The target was an aminotransferase class III-fold pyridoxal phosphate-dependent enzyme from an unclassified Rhizobium, possibly just one domain of it.

Target sequence: MAWINFDGGSTIGHQGSECGIILLDEEHSDGARVTLERCVRVPFAITCGLYGSMAHTVFIGSEQEALDTFHAIKTNLDALIAI

Starting nanobody, numbered sequentially along the chain: QVQLQESGGGLEQAGDSLRLSCAASGLTLSRNNMGWFRQAPGKEREFVAYISSSGDRTYYTNSVKGRFTISRDNAKNTVYLQMNSLKPEDTAVYYCARLIKGGWIDRPGDYDYWGQGTQVTVSS

This is the structural model for those sequences.
């Protein structure tokens, strides 16, 4: 199944749930989402989860690590959805 | 001055059906992502259902999947929750709410406008 931009990409550049600016925001058609925000006090926040389950937020100090983690979380969620 | 008003709640028996309505003023529902939440006595407000602004995405909490259907009627600026096969554990005050841009669909804190709620009570 494919990952697509949440809400057609309309959230990009807007404030997210961790009060940062959303850089990436994708959802999986089988009910998963990953959102990456650039924040002020903590440089980056990633919120992720399966719809209907508790969402998790991690905080990351560098942009490159945040991008790497965003993609790794998508891969992990793909594996969980396939079970 | 945005207002959301729920209606359609009532007393039902297990197995019955009920349709809730959420009418909006000051807000164009067809341009907004909307959700239904519920709060049982002594419990926290919990996510029930979500509908995207286009209506092409809907999502439900596991305990209501297959029984509840969220829909919208853009001409009436109204969102509905059709509740079939009601159970006593569905007893709660039901709220409709608008998801903030960038918010997460199952986080109550990511919704900025809320209705006053409508009581649904299901007896066995």

All structures, and all judgments of whether a swap strengthened, weakened or preserved binding, were computed rather than measured.

## Variant 1

G103D/W104S/R107Y changed the binder's CDR3 loop. G103 had hydrogen-bonded through its backbone to target R33. W104 had rested against target R33, T47, C48, G49 and A55 and hydrogen-bonded to T35. R107 had formed a salt bridge with target E18 and a hydrogen bond to T57.

The swaps were predicted to reduce affinity, so the starting design remained the incumbent, the best so far. No reliable pose emerged. Losing a large ring and a charge pair together was probably costly.

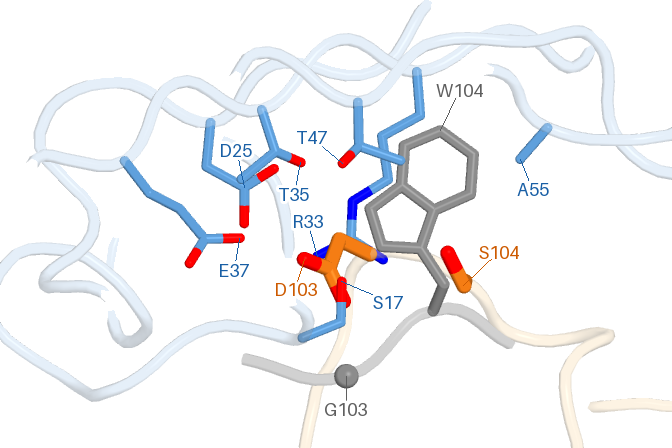
W104S and G103D, overlaid on the earlier pose near target R33, T35 and T47, with old side chains gray, new ones orange and target residues blue. These views use one predicted model apiece and draw its polar contacts as dashes; a bond that most other predictions lack is treated as absent in the text.

## Variant 2

K101R replaced a CDR3 lysine that hydrogen-bonded to target S10 and leaned on T11 and H14. It left the predicted hold about as it was, and was not kept. Arginine still leaned on both residues but hydrogen-bonded to H14 instead, apparently an even trade between long, positive side chains.

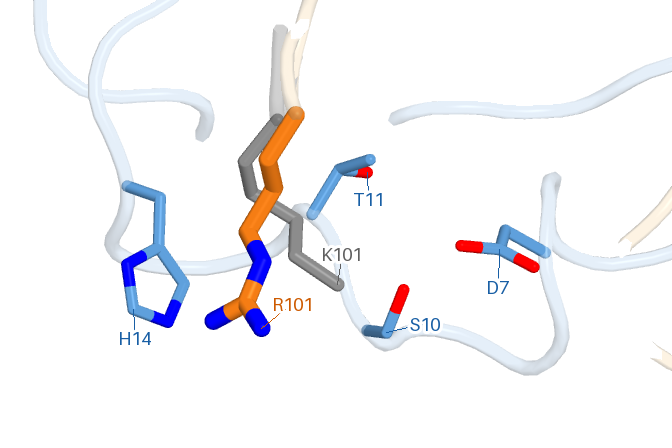
K101R beside target S10, T11 and H14.

## Variant 3

Y59K replaced a CDR2 tyrosine lying against target G31 and Y51. Compared with the incumbent, it produced looser predicted binding and was dropped. Its placement was uncertain, but a flexible, charged lysine was probably a poor substitute for a flat ring.

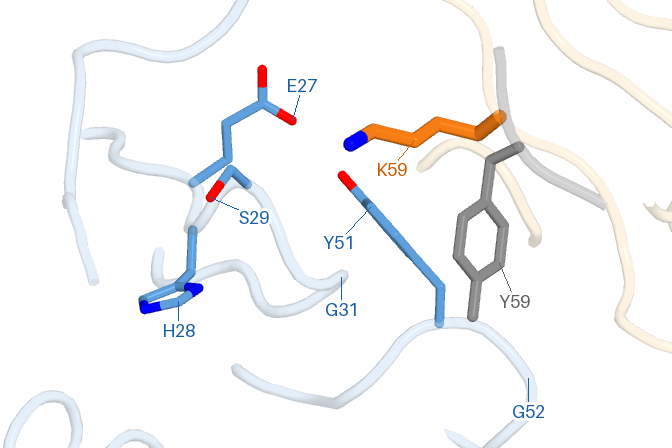
Y59K near target G31 and Y51.

## Variant 4

D106Q changed a CDR3 aspartate that only grazed target G52 and S53. The prediction classed it as affinity-enhancing, and it became the incumbent.

Glutamine hydrogen-bonded to the backbone of target L50 and S53 and lay against Y51. Its longer reach likely helped, as did an amide that can donate hydrogen bonds, which charged aspartate cannot. Binder G102 and D110 also gained contacts with target S17.

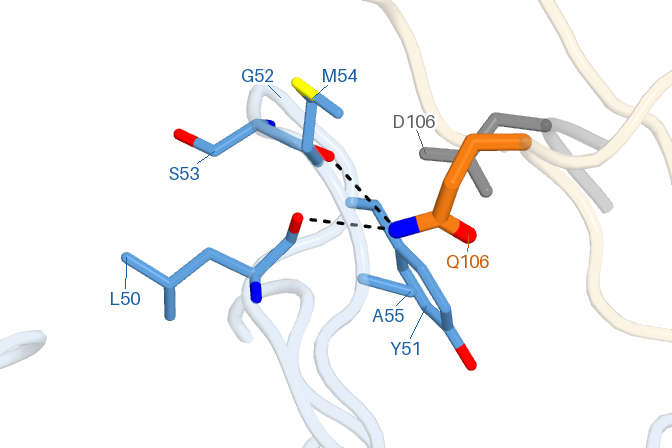
D106Q beside target L50, Y51 and S53.

## Variant 5

K101P/Q106G/D110G altered CDR3 residues that touched the target at S10 and H14 (K101), L50, Y51 and S53 (Q106), and S17 (D110). The modelled hold became far looser, and the incumbent stayed. There was no dependable pose. Proline and glycine lack side-chain hydrogen bonds and may also have distorted the loop.

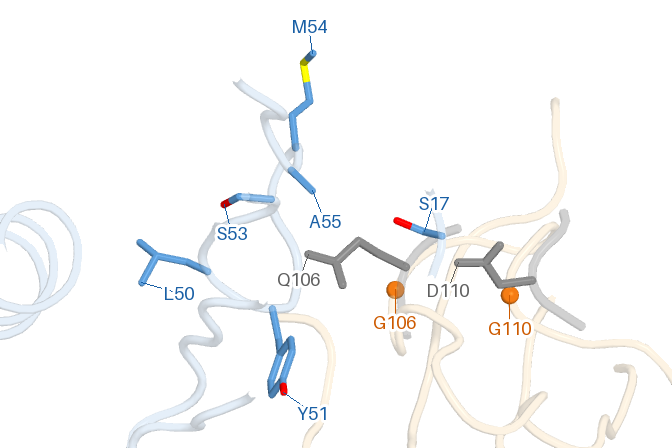
Q106G and D110G near target S17, L50 and S53.

## Variant 6

W104Y/I105T/D110Y replaced the tryptophan at target R33, T35 and T47–G49, an isoleucine against target F6 and Y51, and the aspartate bonded to target S17. Predicted binding was much weaker, and the variant was discarded. It could not be placed with confidence. A smaller ring and a polar threonine plausibly buried less nonpolar surface, though neither swap was isolated.

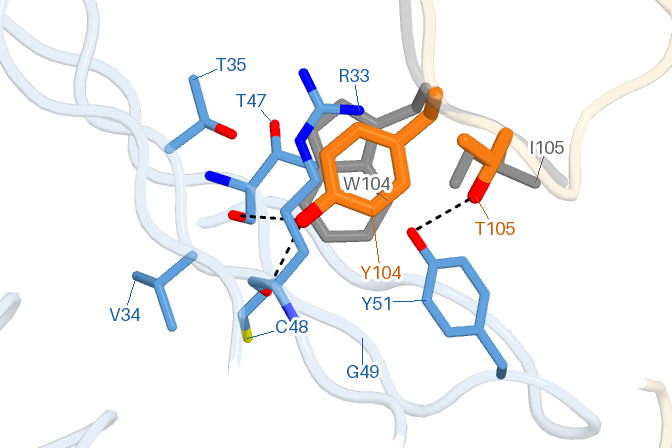
W104Y and I105T near target R33, T35, T47 and Y51.

## Variant 7

K101R/I105F changed the lysine at target S10 and H14 and the isoleucine at target F6 and Y51. The pair was computed to be roughly affinity-neutral and was not adopted. R101 lay along target T11 and H14, while F105 touched Y51 but not F6. Binder N33 lost its hydrogen bond to target D7. Phenylalanine seemed tolerated, with no evident advantage.

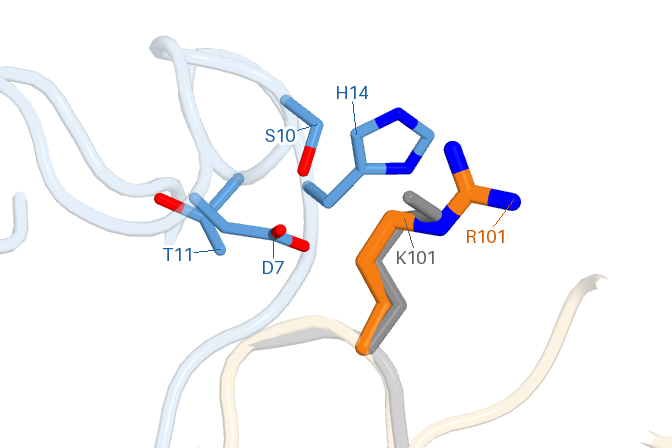
K101R near target D7, T11 and H14.

## Variant 8

K101L/R107Y replaced the same lysine and the arginine bonded to target S17, E18 and T57. This loosened the predicted hold, so the incumbent stood.

L101 nestled against target S10, T11 and H14, and Y107 against S17 and A55, but the old side chains' polar bonds were gone. Added packing apparently could not repay that loss, which included the E18 salt bridge.

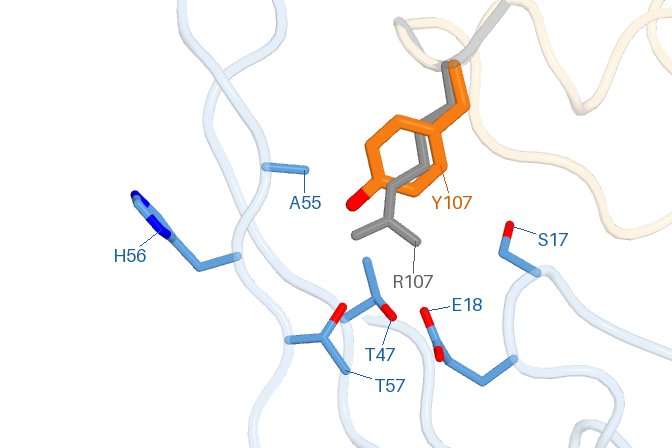
R107Y beside target S17, E18, A55 and T57.

## Variant 9

K101R was tried alone again, now alongside Q106, replacing the lysine at target S10 and H14. It produced roughly equivalent predicted binding and was set aside. Arginine again touched target T11 and hydrogen-bonded to H14, suggesting that either basic residue suited this spot.

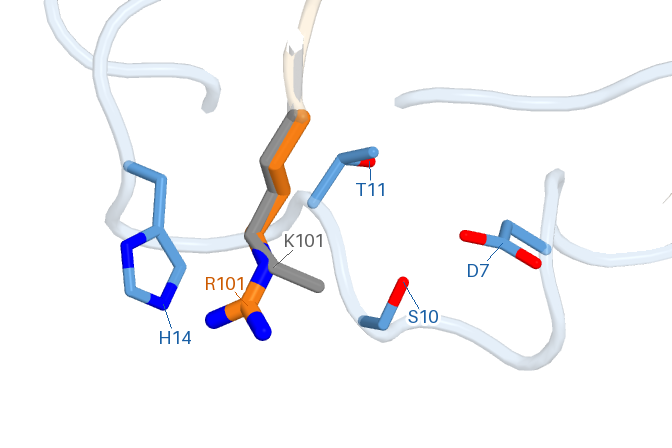
K101R with target S10, T11 and H14.

## Variant 10

S53D/L99I/G103R changed a CDR2 serine that brushed target D7, a CDR3 leucine that brushed target F6, and the glycine bonded to target R33. The computed verdict was reduced affinity, and none was kept.

R103 retained the backbone bond and added hydrogen bonds to target Q15 and G16, while I99 made no lasting contact. However, binder D53 put a negative charge beside target D7, and binder G102 and R107 lost bonds to target S17. Repulsion and those losses may have outweighed the new contacts.

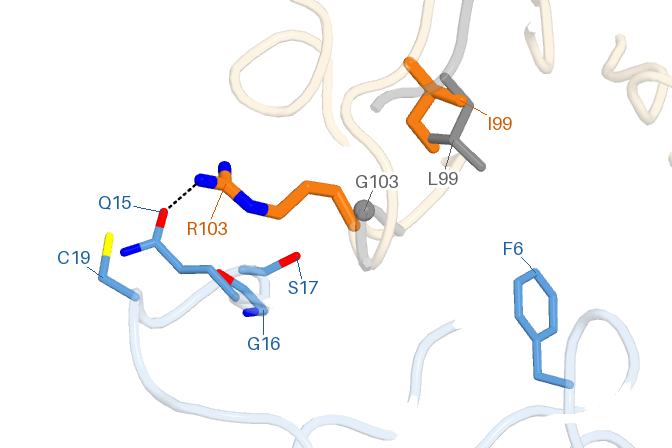
G103R and L99I near target F6, Q15, G16 and S17.

## Variant 11

S52N/K101R/Y111F combined the swap at target S10 and H14 with changes at two binder positions that had no steady target contact. The predicted hold tightened, and all three entered the incumbent.

R101 made its familiar contacts with target T11 and H14, while N52 and F111 still made no consistent ones. Since K101R alone had been neutral, the other swaps or the combination probably mattered, but the contacts did not explain the gain.

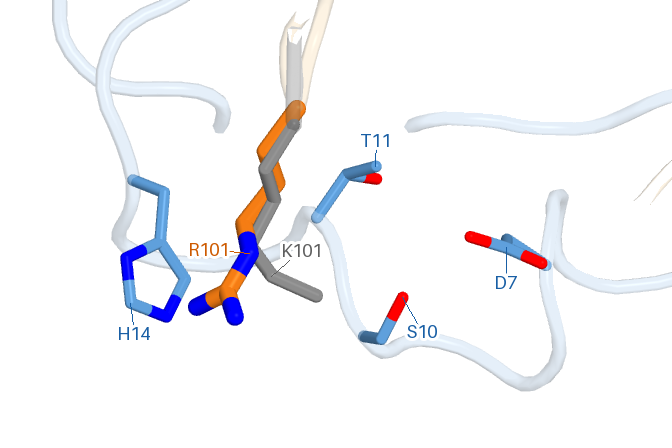
K101R next to target S10, T11 and H14.

## Variant 12

Y50L/S53G shrank two CDR2 residues that lightly touched target F6 and D7, respectively. The model gave looser binding, and the incumbent was retained. Neither replacement kept a steady contact, so even those faint touches may have been useful, or the old residues may have supported the loop.

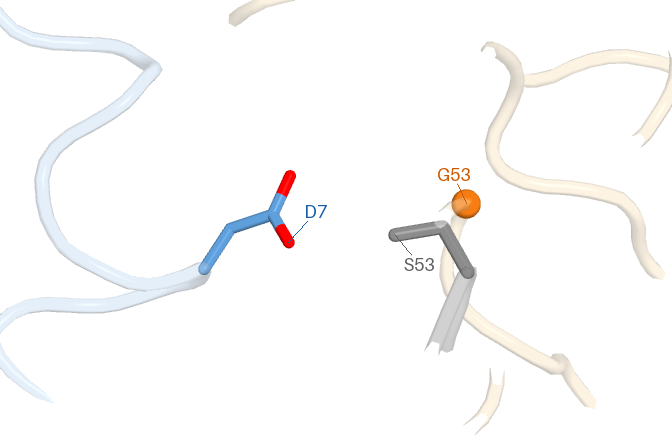
S53G near target D7.

## Variant 13

R101P/I105P/Q106N changed CDR3 residues lying at target T11 and H14 (R101), Y51 (I105), and L50, S53 and A55 (Q106). The set was predicted to reduce affinity sharply and was rejected. No trustworthy pose was found. The prolines may have forced an unsuitable loop shape, and asparagine has less reach than glutamine.

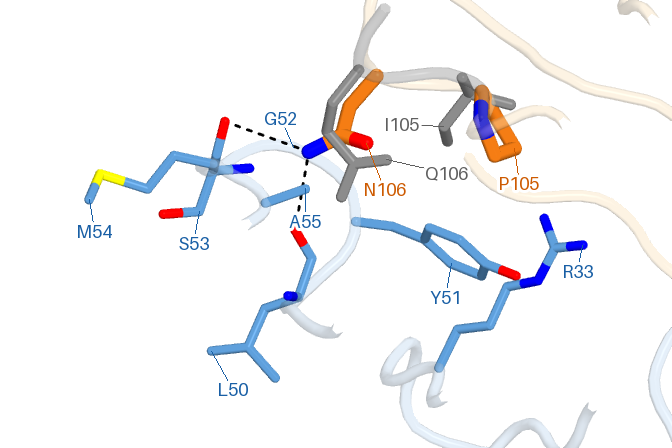
Q106N and I105P near target L50, Y51 and S53.

## Variant 14

Y59W/I105F enlarged the binder residue against target G31 and Y51, along with the isoleucine also touching Y51. It left the predicted hold tighter and became the incumbent.

W59 kept the tyrosine's contacts and added a hydrogen bond to the backbone of target Y51, while F105 lay against that same residue. The broader tryptophan ring was the likelier contributor, since I105F had appeared in a neutral variant, but this pair did not separate them.

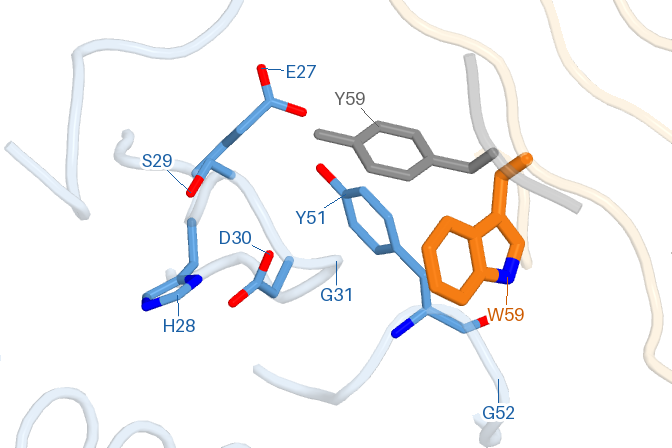
Y59W beside target G31 and Y51.

## Variant 15

Q106M replaced the glutamine hydrogen-bonded to the backbone of target L50. It produced weaker predicted binding and was not carried forward. Methionine rested on target Y51 and A55 but lost the bond. Because the two side chains are similar in size, the amide itself appeared to matter.

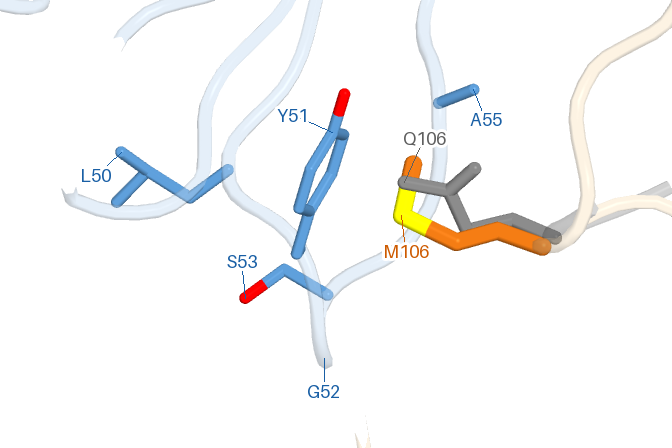
Q106M near target L50, Y51 and A55.

## Variant 16

Y50W enlarged the CDR2 tyrosine that only skimmed target F6. It was computed to enhance affinity and joined the incumbent.

Tryptophan settled against target F6, probably because its larger ring could span the gap. Binder S53 also gained hydrogen bonds to target D7, and binder R57 gained packing against target E27, suggesting a better-seated CDR2.

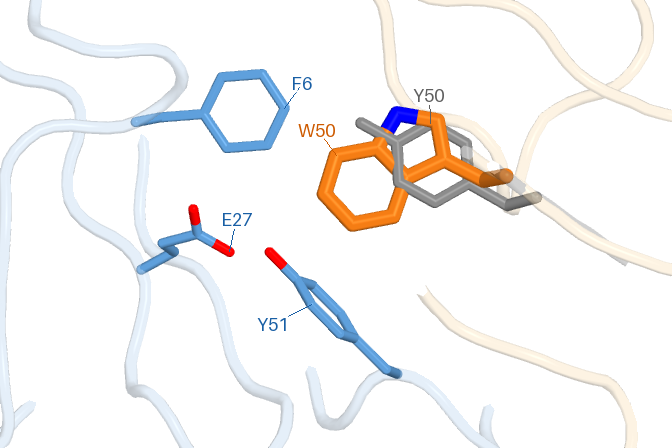
Y50W beside target F6, E27 and Y51.

## Variant 17

R101K/F105I/Q106D restored three starting residues. R101 had touched target T11 and H14, F105 and Q106 had touched Y51, and Q106 had bonded to the L50 backbone. The modelled hold was far looser, and the incumbent stayed.

The restored residues kept that packing, but D106 bonded to the backbone of target G52 instead, and binder W104 lost its contacts with target T35. Given the earlier swaps at 106, losing glutamine was the leading suspect.

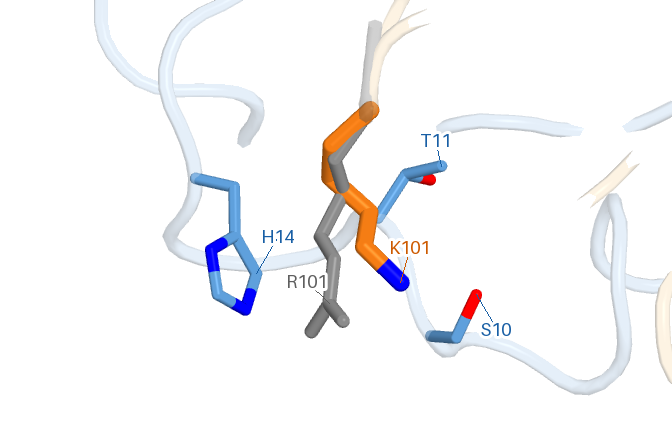
R101K near target T11 and H14.

## Variant 18

W59L replaced the tryptophan spanning target D30, G31 and Y51. Predicted binding was much looser, and the swap was dropped. Leucine reached only Y51, while binder S53 and R57 lost hydrogen bonds to target D7 and H28, respectively. Hydrophobicity alone seemed insufficient where a broad ring had fitted.

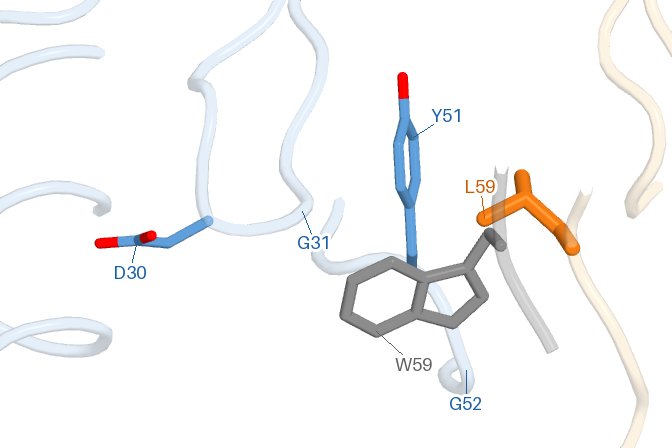
W59L near target D30, G31 and Y51.

## Variant 19

S53N changed the serine now hydrogen-bonded to target D7. It was predicted to be about affinity-neutral, and serine was retained. Asparagine only grazed target D7 and S10. Those hydrogen bonds may have been worth little, perhaps because water could replace them.

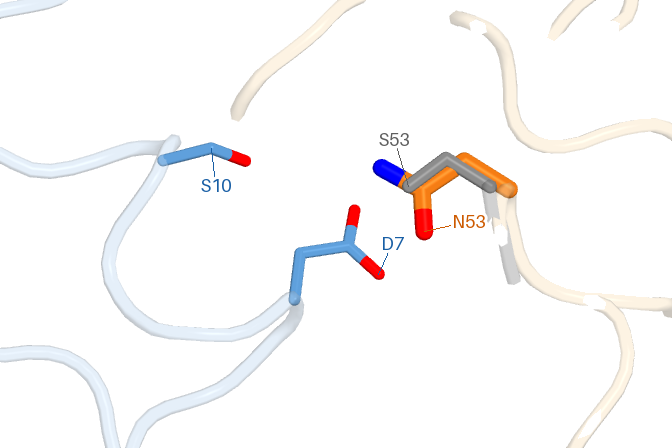
S53N near target D7 and S10.

## What the predictions favored

The best design was variant 16, carrying Y50W/S52N/Y59W/K101R/I105F/D106Q/Y111F, and it was predicted to bind far better than the starting nanobody.

Final sequence: QVQLQESGGGLEQAGDSLRLSCAASGLTLSRNNMGWFRQAPGKEREFVAWINSSGDRTWYTNSVKGRFTISRDNAKNTVYLQMNSLKPEDTAVYYCARLIRGGWFQRPGDFDYWGQGTQVTVSS

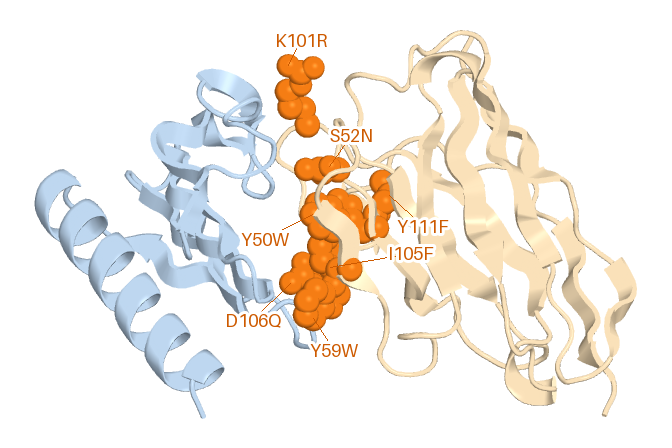
The final complex, with the target pale blue, the binder pale orange and side chains differing from the start shown as orange spheres.

The predictions favored broad aromatic rings: binder W50 against target F6, and W59 across target D30, G31 and Y51. Binder 105 accepted isoleucine or phenylalanine against target Y51. Binder W104 covered the target strands around R33, T35 and T47, although it was only ever replaced alongside other swaps.

Among polar contacts, the clearest preference was glutamine at binder 106, bonding to the backbone of target L50. Binder 101 accepted lysine or arginine beside target H14. The final model also retained binder R57 and R107 paired with target E27 and E18, binder N33 bonded to target D7, and binder G102 and D110 bonded to target S17.

The predictions argued against lysine or leucine at binder 59, and methionine or aspartate at 106. Less directly, from combined swaps, they discouraged prolines at 101 and 105, shrinking W104, removing the charge of R107, and placing an acidic residue beside target D7.